The target is a gamma-butyrobetaine hydroxylase-like N-terminal domain-containing protein: MVMEAHVSLTAIERSDEDCILRFADGASFRIGYLSIRKRCQCAKCKPRQANEQRRMEFEEEIERYMLEKPSVEVVGRYAIRLVWPTGCSSGIHSFTHLREIAEELGTGL

The starting binder is a nanobody: QLQLVESGGGLVQAGGSLRLSCTASGSVDQMGWFRQGPGKEREFVASIDWDSGETYYADSVKGRFTISRDNAKNTLYLQMNSLKSEDTAVYYCAAVVDKFSPIAFDHWGKGTRVTVSS

Structure prediction before any mutation:
């Protein structure tokens, strides 16, 4: 039976505008902080992604934020919270969600 | 400031073993091993929480590699057994020093080369 161990996030390497996410299965992705912020799952941000028009407006707002590297909080054994210097930091990103974002919006290394 | 010095690399035949060491010059919250093979991107190998001793492994090395530490010597180890040609790489020691950003490896050693010959 295939377990979910290879979805685990094992390391993050932070730069000024992007980071590298490294997973236990050996996959690694470079992804911009704005790309992650645009996919925030918190109660305030999620409704702003409900349709294409709302999402476009939300993403334009996010693109105006000051870009700085975040602090990283580990939540249990399944997620992280990225604590941004500006804007919303309420979103928790599961390792599965991060992998999906990285595969869609990042660059495989 | 924080310095990470790897040692123990070398040439070994497939099926053989090597033990890598890395000494840190200051306090760390986690340490780990990463590697970069010829023509490949750097990848995670293993890590250990310095306080708890909890360990994490890449799927490709589970059962063959064992990470450990000696808190008194501030030294990280990687015991590599059943080596394969695919394990040929420069192995880097890395550290997390910011206790408020676990798994954020911001400090890196210069690497030690491991070559596994067939």
């Amino acid at each position: 039976m295939v377990m979910e161990a290879h979805v685990s996030l094992t390391a993050i390497e932070r730069s000024d505008e992007d980071c590298i996410l490294r997973f236990a299965d050996g996959a690694s992705f470079r992804i911009g902080y704005l790309s992650i912020r645009k996919r925030c799952q918190c109660a305030k941000c999620k409704p702003r992604q409900a349709n294409e028009q709302r999402r476009m407006e939300f993403e334009e707002e996010i693109e105006r934020y000051m870009l700085e590297k975040p602090s990283v909080e580990v939540v249990g054994r399944y997620a992280i919270r990225l604590v941004w210097p500006t804007g919303c930091s309420s979103g928790i990103h599961s390792f599965t969600h991060l992998r999906e974002i990285a595969e869609e919006l990042g660059t495989g290394l | 400031q924080l310095q990470l010095v790897e040692s123990g690399g070398g040439l070994v035949q497939a099926g053989g073993s090597l033990r890598l060491s890395c000494t840190a010059s200051g306090s760390v919250d986690q340490m780990g091993w990463f590697r970069q093979g010829p023509g490949k991107e750097r990848e995670f190998v293993a890590s250990i929480d310095w306080d708890s001793g909890e360990t994490y492994y890449a799927d490709s090395v589970k059962g063959r590699f064992t990470i450990s530490r000696d808190n008194a010597k501030n030294t990280l180890y990687l015991q590599m057994n059943s080596l394969k040609s695919e394990d040929t790489a420069v192995y880097y020691c890395a550290a997390v020093v910011d206790k408020f950003s676990p798994i954020a490896f911001d400090h890196w050693g210069k690497g030690t080369r491991v070559t596994v010959s067939s």

The site centres on two target strands, Leu9 to Arg14 and Ser71 to Val74. The binder's third complementarity-determining loop, CDR3, lies along the first and reaches across to the second, while the binder's framework meets the area around target Glu13, Arg22 and Ala24. Residues are numbered sequentially along each chain, not by an antibody scheme. All structures and binding effects here are computed, not measured.

## Mutant 1: P102L/F105R

Does P102L/F105R reduce the binder's predicted affinity for the target?

Result: Yes, it reduces it sharply. In the starting CDR3, Pro102 rests on target Val74, while Phe105 covers target Ala11 and forms a backbone hydrogen bond with Ile12. The mutant cannot be placed reliably on the target. A charged arginine may suit that nonpolar contact poorly, but either mutation could be responsible.

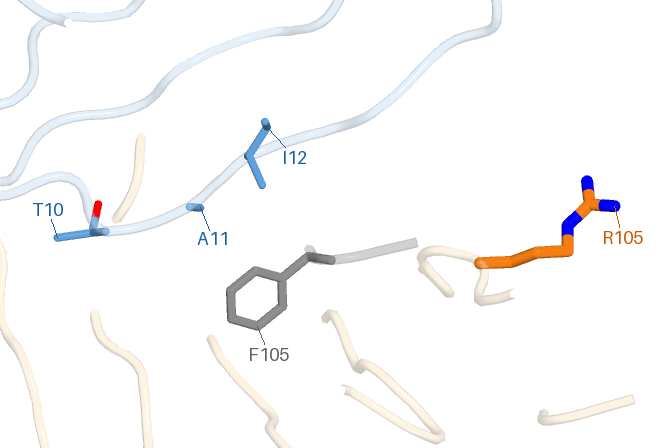
F105R overlaid on the earlier pose near target Thr10, Ala11 and Ile12, with the old side chain gray, the new one orange and target residues blue. Throughout, dashed lines are the polar contacts of just the one model drawn; only those that persist from model to model count as bonds in the text.

## Mutant 2: F105Y/D106Y

Is F105Y/D106Y predicted to bind better or worse than the starting design?

Result: Far worse. The binder gains a hydroxyl on the ring facing target Ala11 and loses the aspartate that forms a salt bridge with target Arg14. No dependable bound structure emerges, and the two effects cannot be separated.

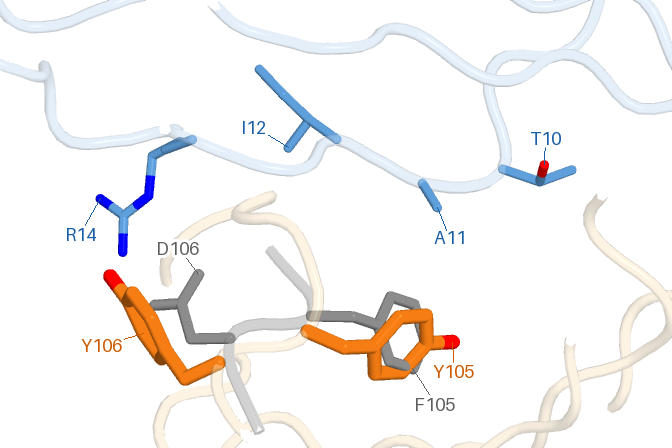
F105Y/D106Y overlaid on the earlier pose, with target Ala11, Ile12 and Arg14.

## Mutant 3: F100N

Is F100N modelled as a stronger or weaker binder than the starting design?

Result: Stronger. Binder Phe100, in CDR3, only grazes target Ser71 and Val72. Asn100 does the same and also brushes Glu73. A small polar side chain may suit this rim position better than a large ring with little to bury against. F100N is carried forward.

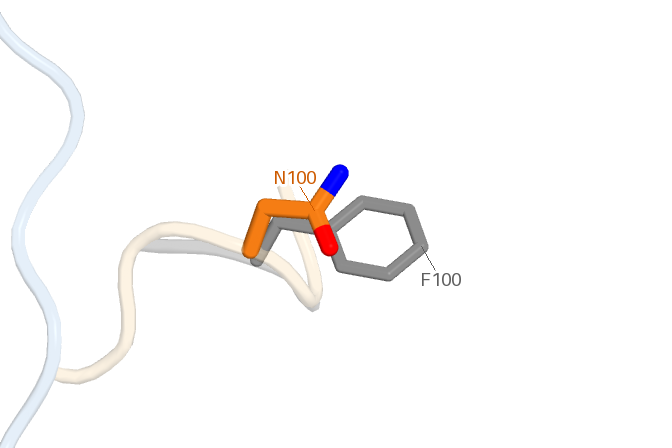
F100N, with no target residue close enough to be drawn.

## Mutant 4: D98L/F105E

With D98L/F105E, is predicted binding tightened or loosened?

Result: Greatly loosened, by the look of it. In the best design so far, Asp98 forms a salt bridge with target Arg14, which leucine cannot do. Glutamate meanwhile puts a charge where the binder's Phe105 covered target Ala11. Either could explain why the mutant finds no convincing position.

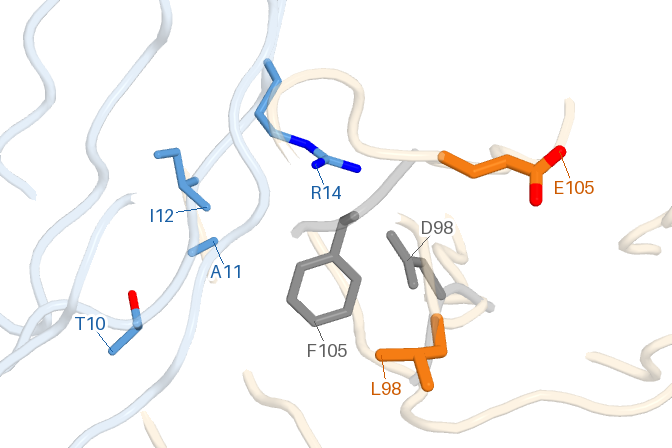
D98L/F105E overlaid on the earlier pose, with target Ala11, Ile12 and Arg14.

## Mutant 5: V97T

Is V97T expected to increase the binder's affinity?

Result: Yes, an increase is expected. Neither valine nor the similarly shaped but more polar threonine makes lasting contact with the target from this CDR3 position. Elsewhere, the salt bridge from binder Asp106 to target Arg14 disappears, so the contacts do not explain the gain. V97T joins F100N in the best design so far.

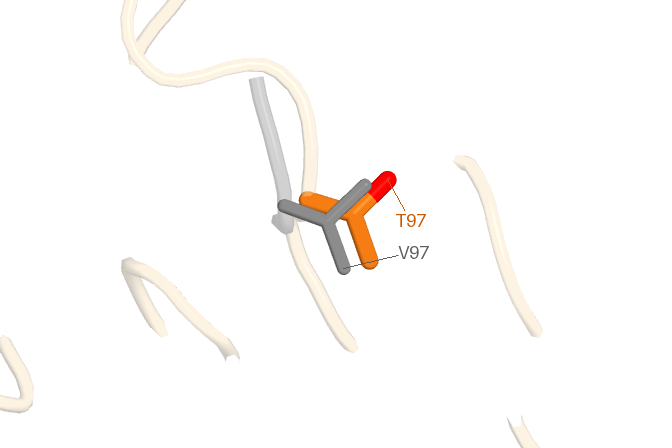
V97T, with no target residue near enough to be shown.

## Mutant 6: E54D

Is E54D predicted to bind more tightly than the best design so far?

Result: No, about as tightly. Binder Glu54, in CDR2, forms a salt bridge with target Arg77, which the shorter aspartate loses. Binder Asp59 gains packing against target Ala24, so the bridge may be either worth little or compensated for. Glu54 stays.

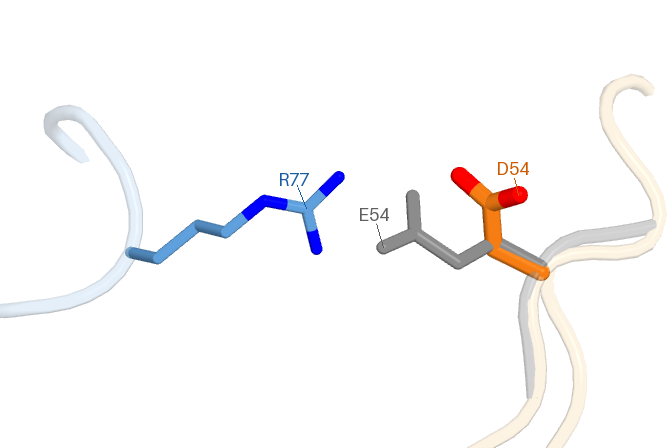
E54D beside target Arg77.

## Mutant 7: P102S/I103M

Does P102S/I103M reduce the computed affinity?

Result: Yes, by a large margin. Binder Pro102 and Ile103 both lean on target Val74, and Ile103 also touches target Leu9 and pairs its backbone with Ile12. The mutant has no reliable binding mode. Replacing a rigid proline and a branched isoleucine with more flexible residues may unsettle this stretch of CDR3.

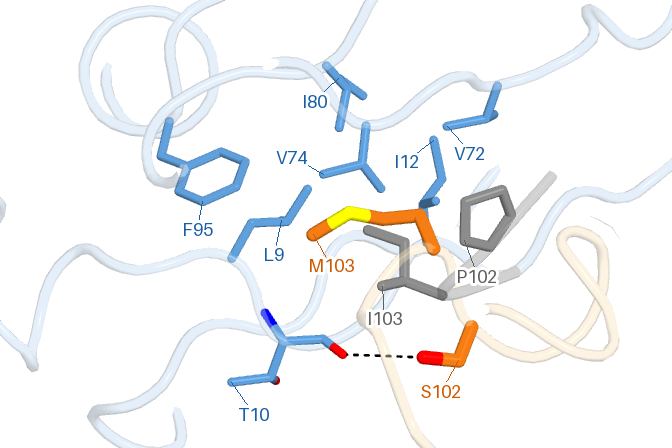
P102S/I103M among target residues including Leu9, Ile12, Val72 and Val74.

## Mutant 8: F105W

Is F105W predicted to bind better or worse than the best design so far?

Result: Far worse. The complex becomes uncertain when tryptophan alone replaces the binder's phenyl ring over target Ala11. Being aromatic is evidently not enough. The larger ring may not fit while the backbone stays bonded to target Ile12.

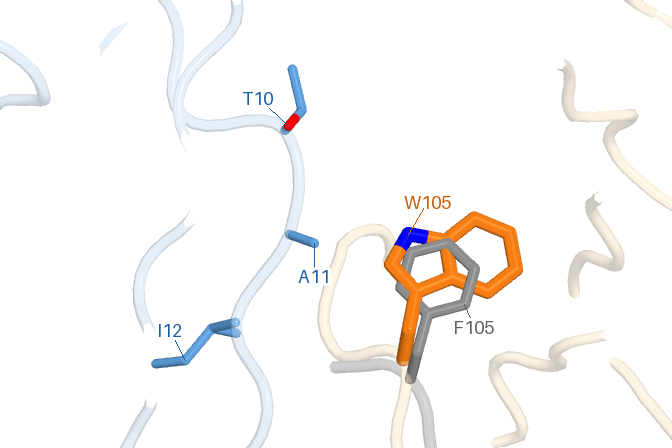
F105W beside target Thr10, Ala11 and Ile12.

## Mutant 9: A104D

Is A104D modelled as a stronger or weaker binder than the best design so far?

Result: Much weaker. Binder Ala104 sits against target Arg14, so aspartate offers a complementary charge, yet no trustworthy complex results. Position 104 lies between the two binder residues that hydrogen-bond to target Ile12, and a larger, charged side chain may disturb that pairing.

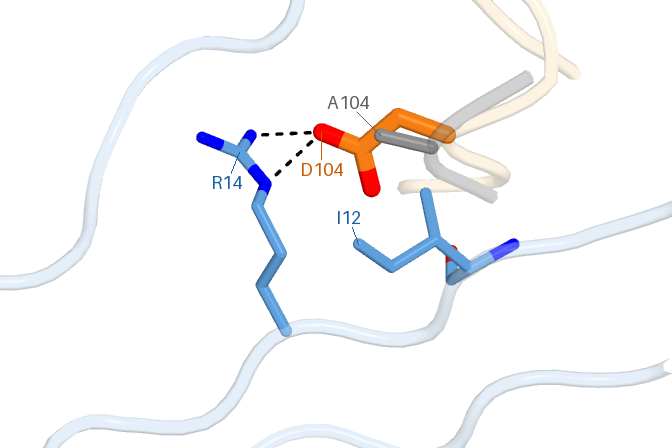
A104D beside target Ile12 and Arg14.

## Mutant 10: A104F/F105T

With A104F/F105T, is predicted binding tightened or loosened?

Result: Greatly loosened, it appears. The binder's ring effectively moves back one position, adding bulk by target Arg14 and leaving a small polar threonine to cover Ala11. Neighbouring side chains in an extended chain point opposite ways, so the new ring probably cannot stand in for the old. The mutant's placement is unresolved.

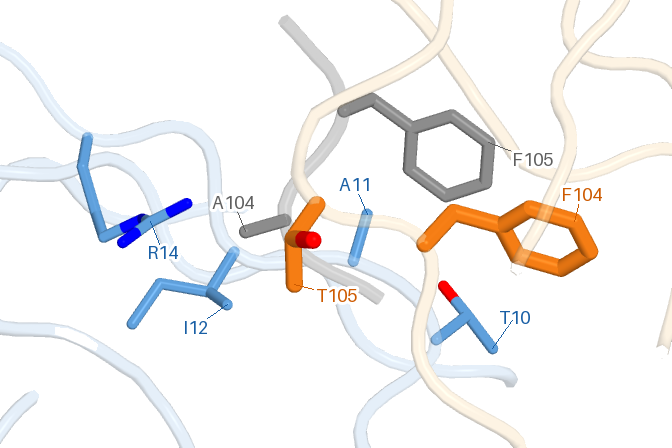
A104F/F105T with target Thr10, Ala11, Ile12 and Arg14.

## Mutant 11: I103V

Is I103V expected to increase the binder's affinity?

Result: No, a large decrease is expected. Valine keeps the branching of binder Ile103 but is one carbon smaller, and even this leaves no well-defined complex. The hydrophobic patch at target Leu9 and Val74 seems to need isoleucine's full reach.

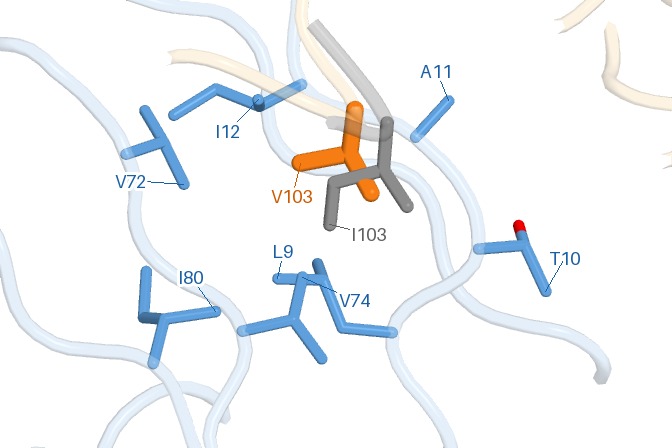
I103V overlaid on the earlier pose, with target Leu9, Ile12, Val72 and Val74.

## Mutant 12: Q30T/D49R

Is Q30T/D49R predicted to bind more tightly than the best design so far?

Result: Yes, more tightly. Binder position 30, in CDR1, has no lasting target contact before or after. In CDR2, Asp49 has none either, whereas Arg49 just reaches target Val74. Elsewhere, binder Asp59 gains packing against target Ala24 and binder Ile103 against target Val72, while the salt bridge from binder Glu54 to target Arg77 is lost.

The gain may come from a subtle resettling of the interface, though neither mutation can be credited alone. Both are carried forward with V97T and F100N.

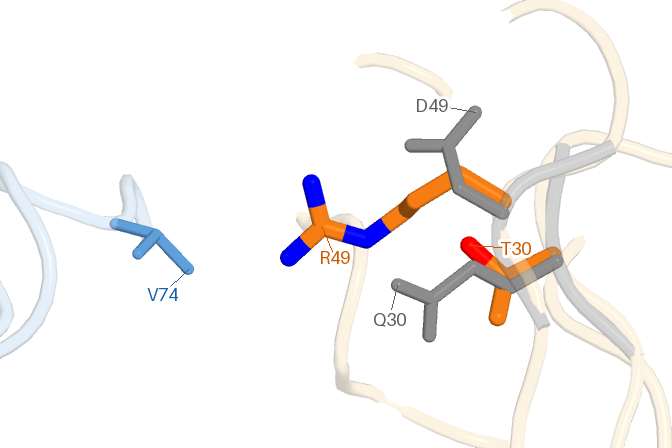
Q30T/D49R with target Val74.

## Mutant 13: F105S

Does F105S reduce the binder's predicted affinity?

Result: Yes, severely. Serine could in principle keep the backbone hydrogen bond to target Ile12, but it offers little of the nonpolar surface that binder Phe105 lays over target Ala11. No credible complex remains, suggesting that the backbone pairing needs a well-fitting side chain to support it.

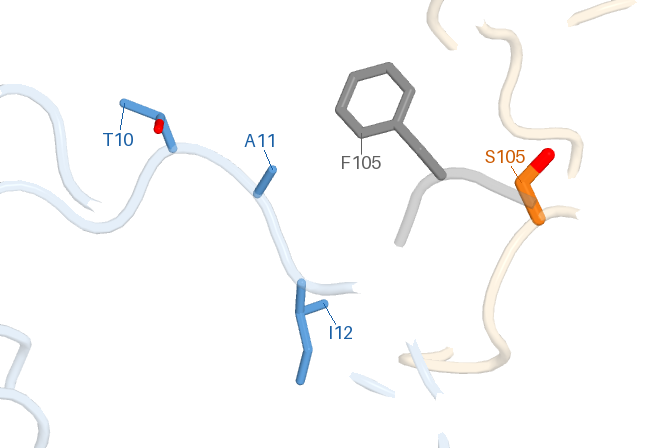
F105S overlaid on the earlier pose, with target Thr10, Ala11 and Ile12.

## Mutant 14: F105W

With Q30T/D49R now present, is F105W predicted to bind better or worse than the best design so far?

Result: Far worse again. Binder Phe105 still meets target Ala11 and Ile12 in this background, and tryptophan again leaves the binding mode uncertain. The changes in the other loops apparently make no extra room for it.

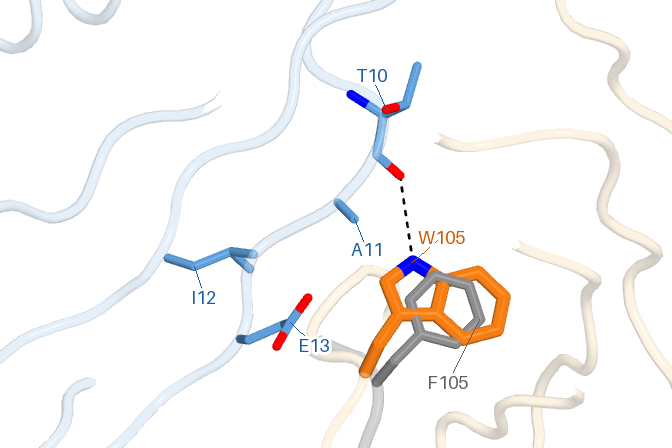
F105W with target Thr10, Ala11, Ile12 and Glu13.

## Mutant 15: I103L/A104D

Is I103L/A104D modelled as a stronger or weaker binder than the best design so far?

Result: Much weaker. Binder Asp104 does form a salt bridge with target Arg14, and Leu103 keeps the backbone bond to target Ile12. The leucine side chain still touches target Leu9 and Val74, but trades Ile12 and Val72 for Ala11.

Elsewhere, salt bridges from binder Glu41 to target Arg22 and from binder Asp98 to target Arg14 vanish, as does the packing of binder Ser101 against target Val72. The new bridge may simply displace an existing one while the fit deteriorates.

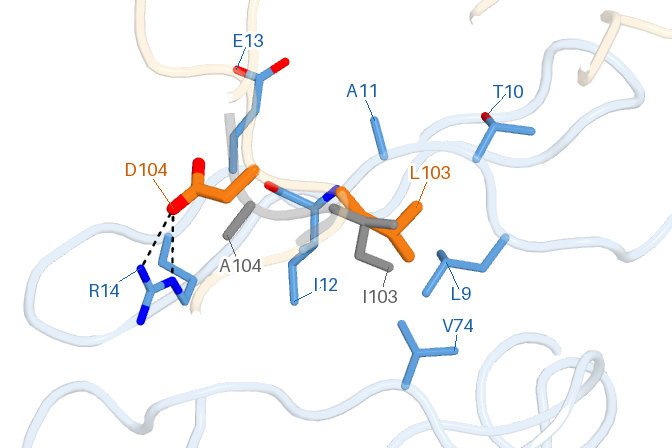
I103L/A104D with target Leu9 through Arg14 and Val74.

## Mutant 16: D98E/S101I

With D98E/S101I, is predicted binding tightened or loosened?

Result: Greatly loosened, by the look of it. Binder Glu98 preserves the salt bridge to target Arg14. Ile101 still touches target Val72 but lacks the serine's hydrogen bonds to Arg14 and the Val72 backbone.

Binder Ile103 also exchanges target Val72 and Val74 for Thr10, and binder Ala104 loses contact with target Arg14. Losing the small hydroxyl-bearing side chain plausibly shifts the loop, although neither mutation is tested alone.

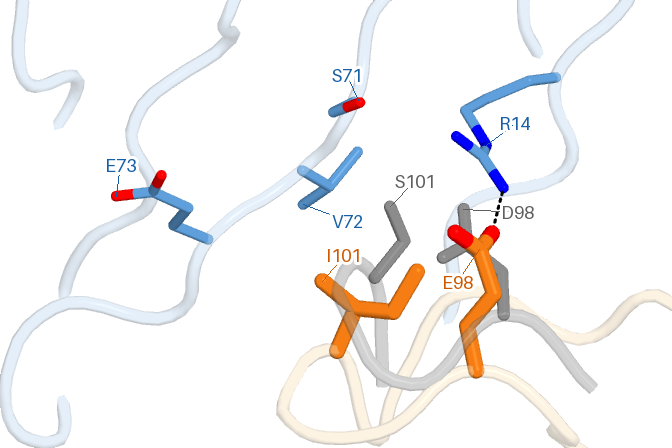
D98E/S101I with target Arg14, Ser71, Val72 and Glu73.

## Mutant 17: I103H

Is I103H expected to increase the binder's affinity?

Result: No, a large decrease is expected. Binder Ile103 nestles among target Leu9, Ile12, Val72 and Val74. A flat, polar histidine is probably a poor match for this aliphatic cluster, and the mutant settles into no clear position.

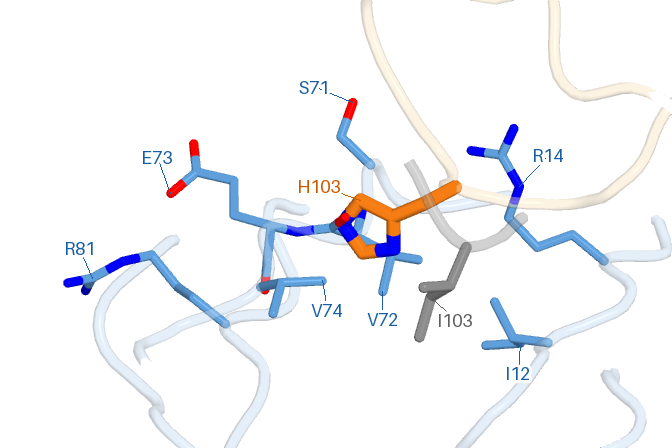
I103H overlaid on the earlier pose, with target residues including Ile12, Val72 and Val74.

## The best design overall

The best design carries Q30T/D49R/V97T/F100N and is predicted to bind far better than the start: QLQLVESGGGLVQAGGSLRLSCTASGSVDTMGWFRQGPGKEREFVASIRWDSGETYYADSVKGRFTISRDNAKNTLYLQMNSLKSEDTAVYYCAAVTDKNSPIAFDHWGKGTRVTVSS

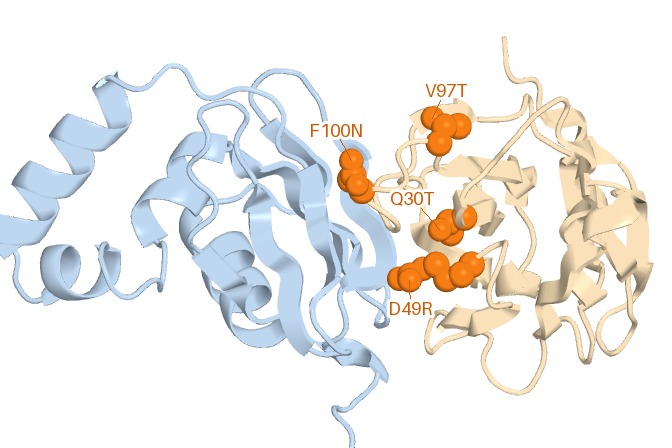
The final complex, with the target pale blue, the binder pale orange and side chains that differ from the start as orange spheres.

## What this target wants

The predictions favor a CDR3 that pairs its backbone with target Ile12 through binder positions 103 and 105. They prefer isoleucine at 103, filling the target's hydrophobic cluster, and phenylalanine at 105, covering target Ala11. Valine or histidine at 103, and serine or tryptophan at 105, each suffice to cause a large predicted loss. Between them, a small alanine at 104 is favored over aspartate.

The favored binder also keeps Asp98 and Ser101 bonded to target Arg14 and Pro102 against target Val74, though the evidence for these comes only from paired mutations. In its framework, Phe34, Phe44 and Trp108 supply aromatic packing, Glu41 and Arg42 form salt bridges with target Arg22 and Glu13 respectively, and Asp59 pairs its backbone with target Ala24. None of these framework positions is varied here.

Predicted gains come from positions with little or no direct contact: asparagine at 100, threonine at 97, and Thr30 together with Arg49. Salt bridges alone are a poor guide, since those from binder Asp106 and Glu54 disappear in improved designs. The predictions favor refining the periphery while avoiding changes of size, shape or charge from Ser101 through Phe105.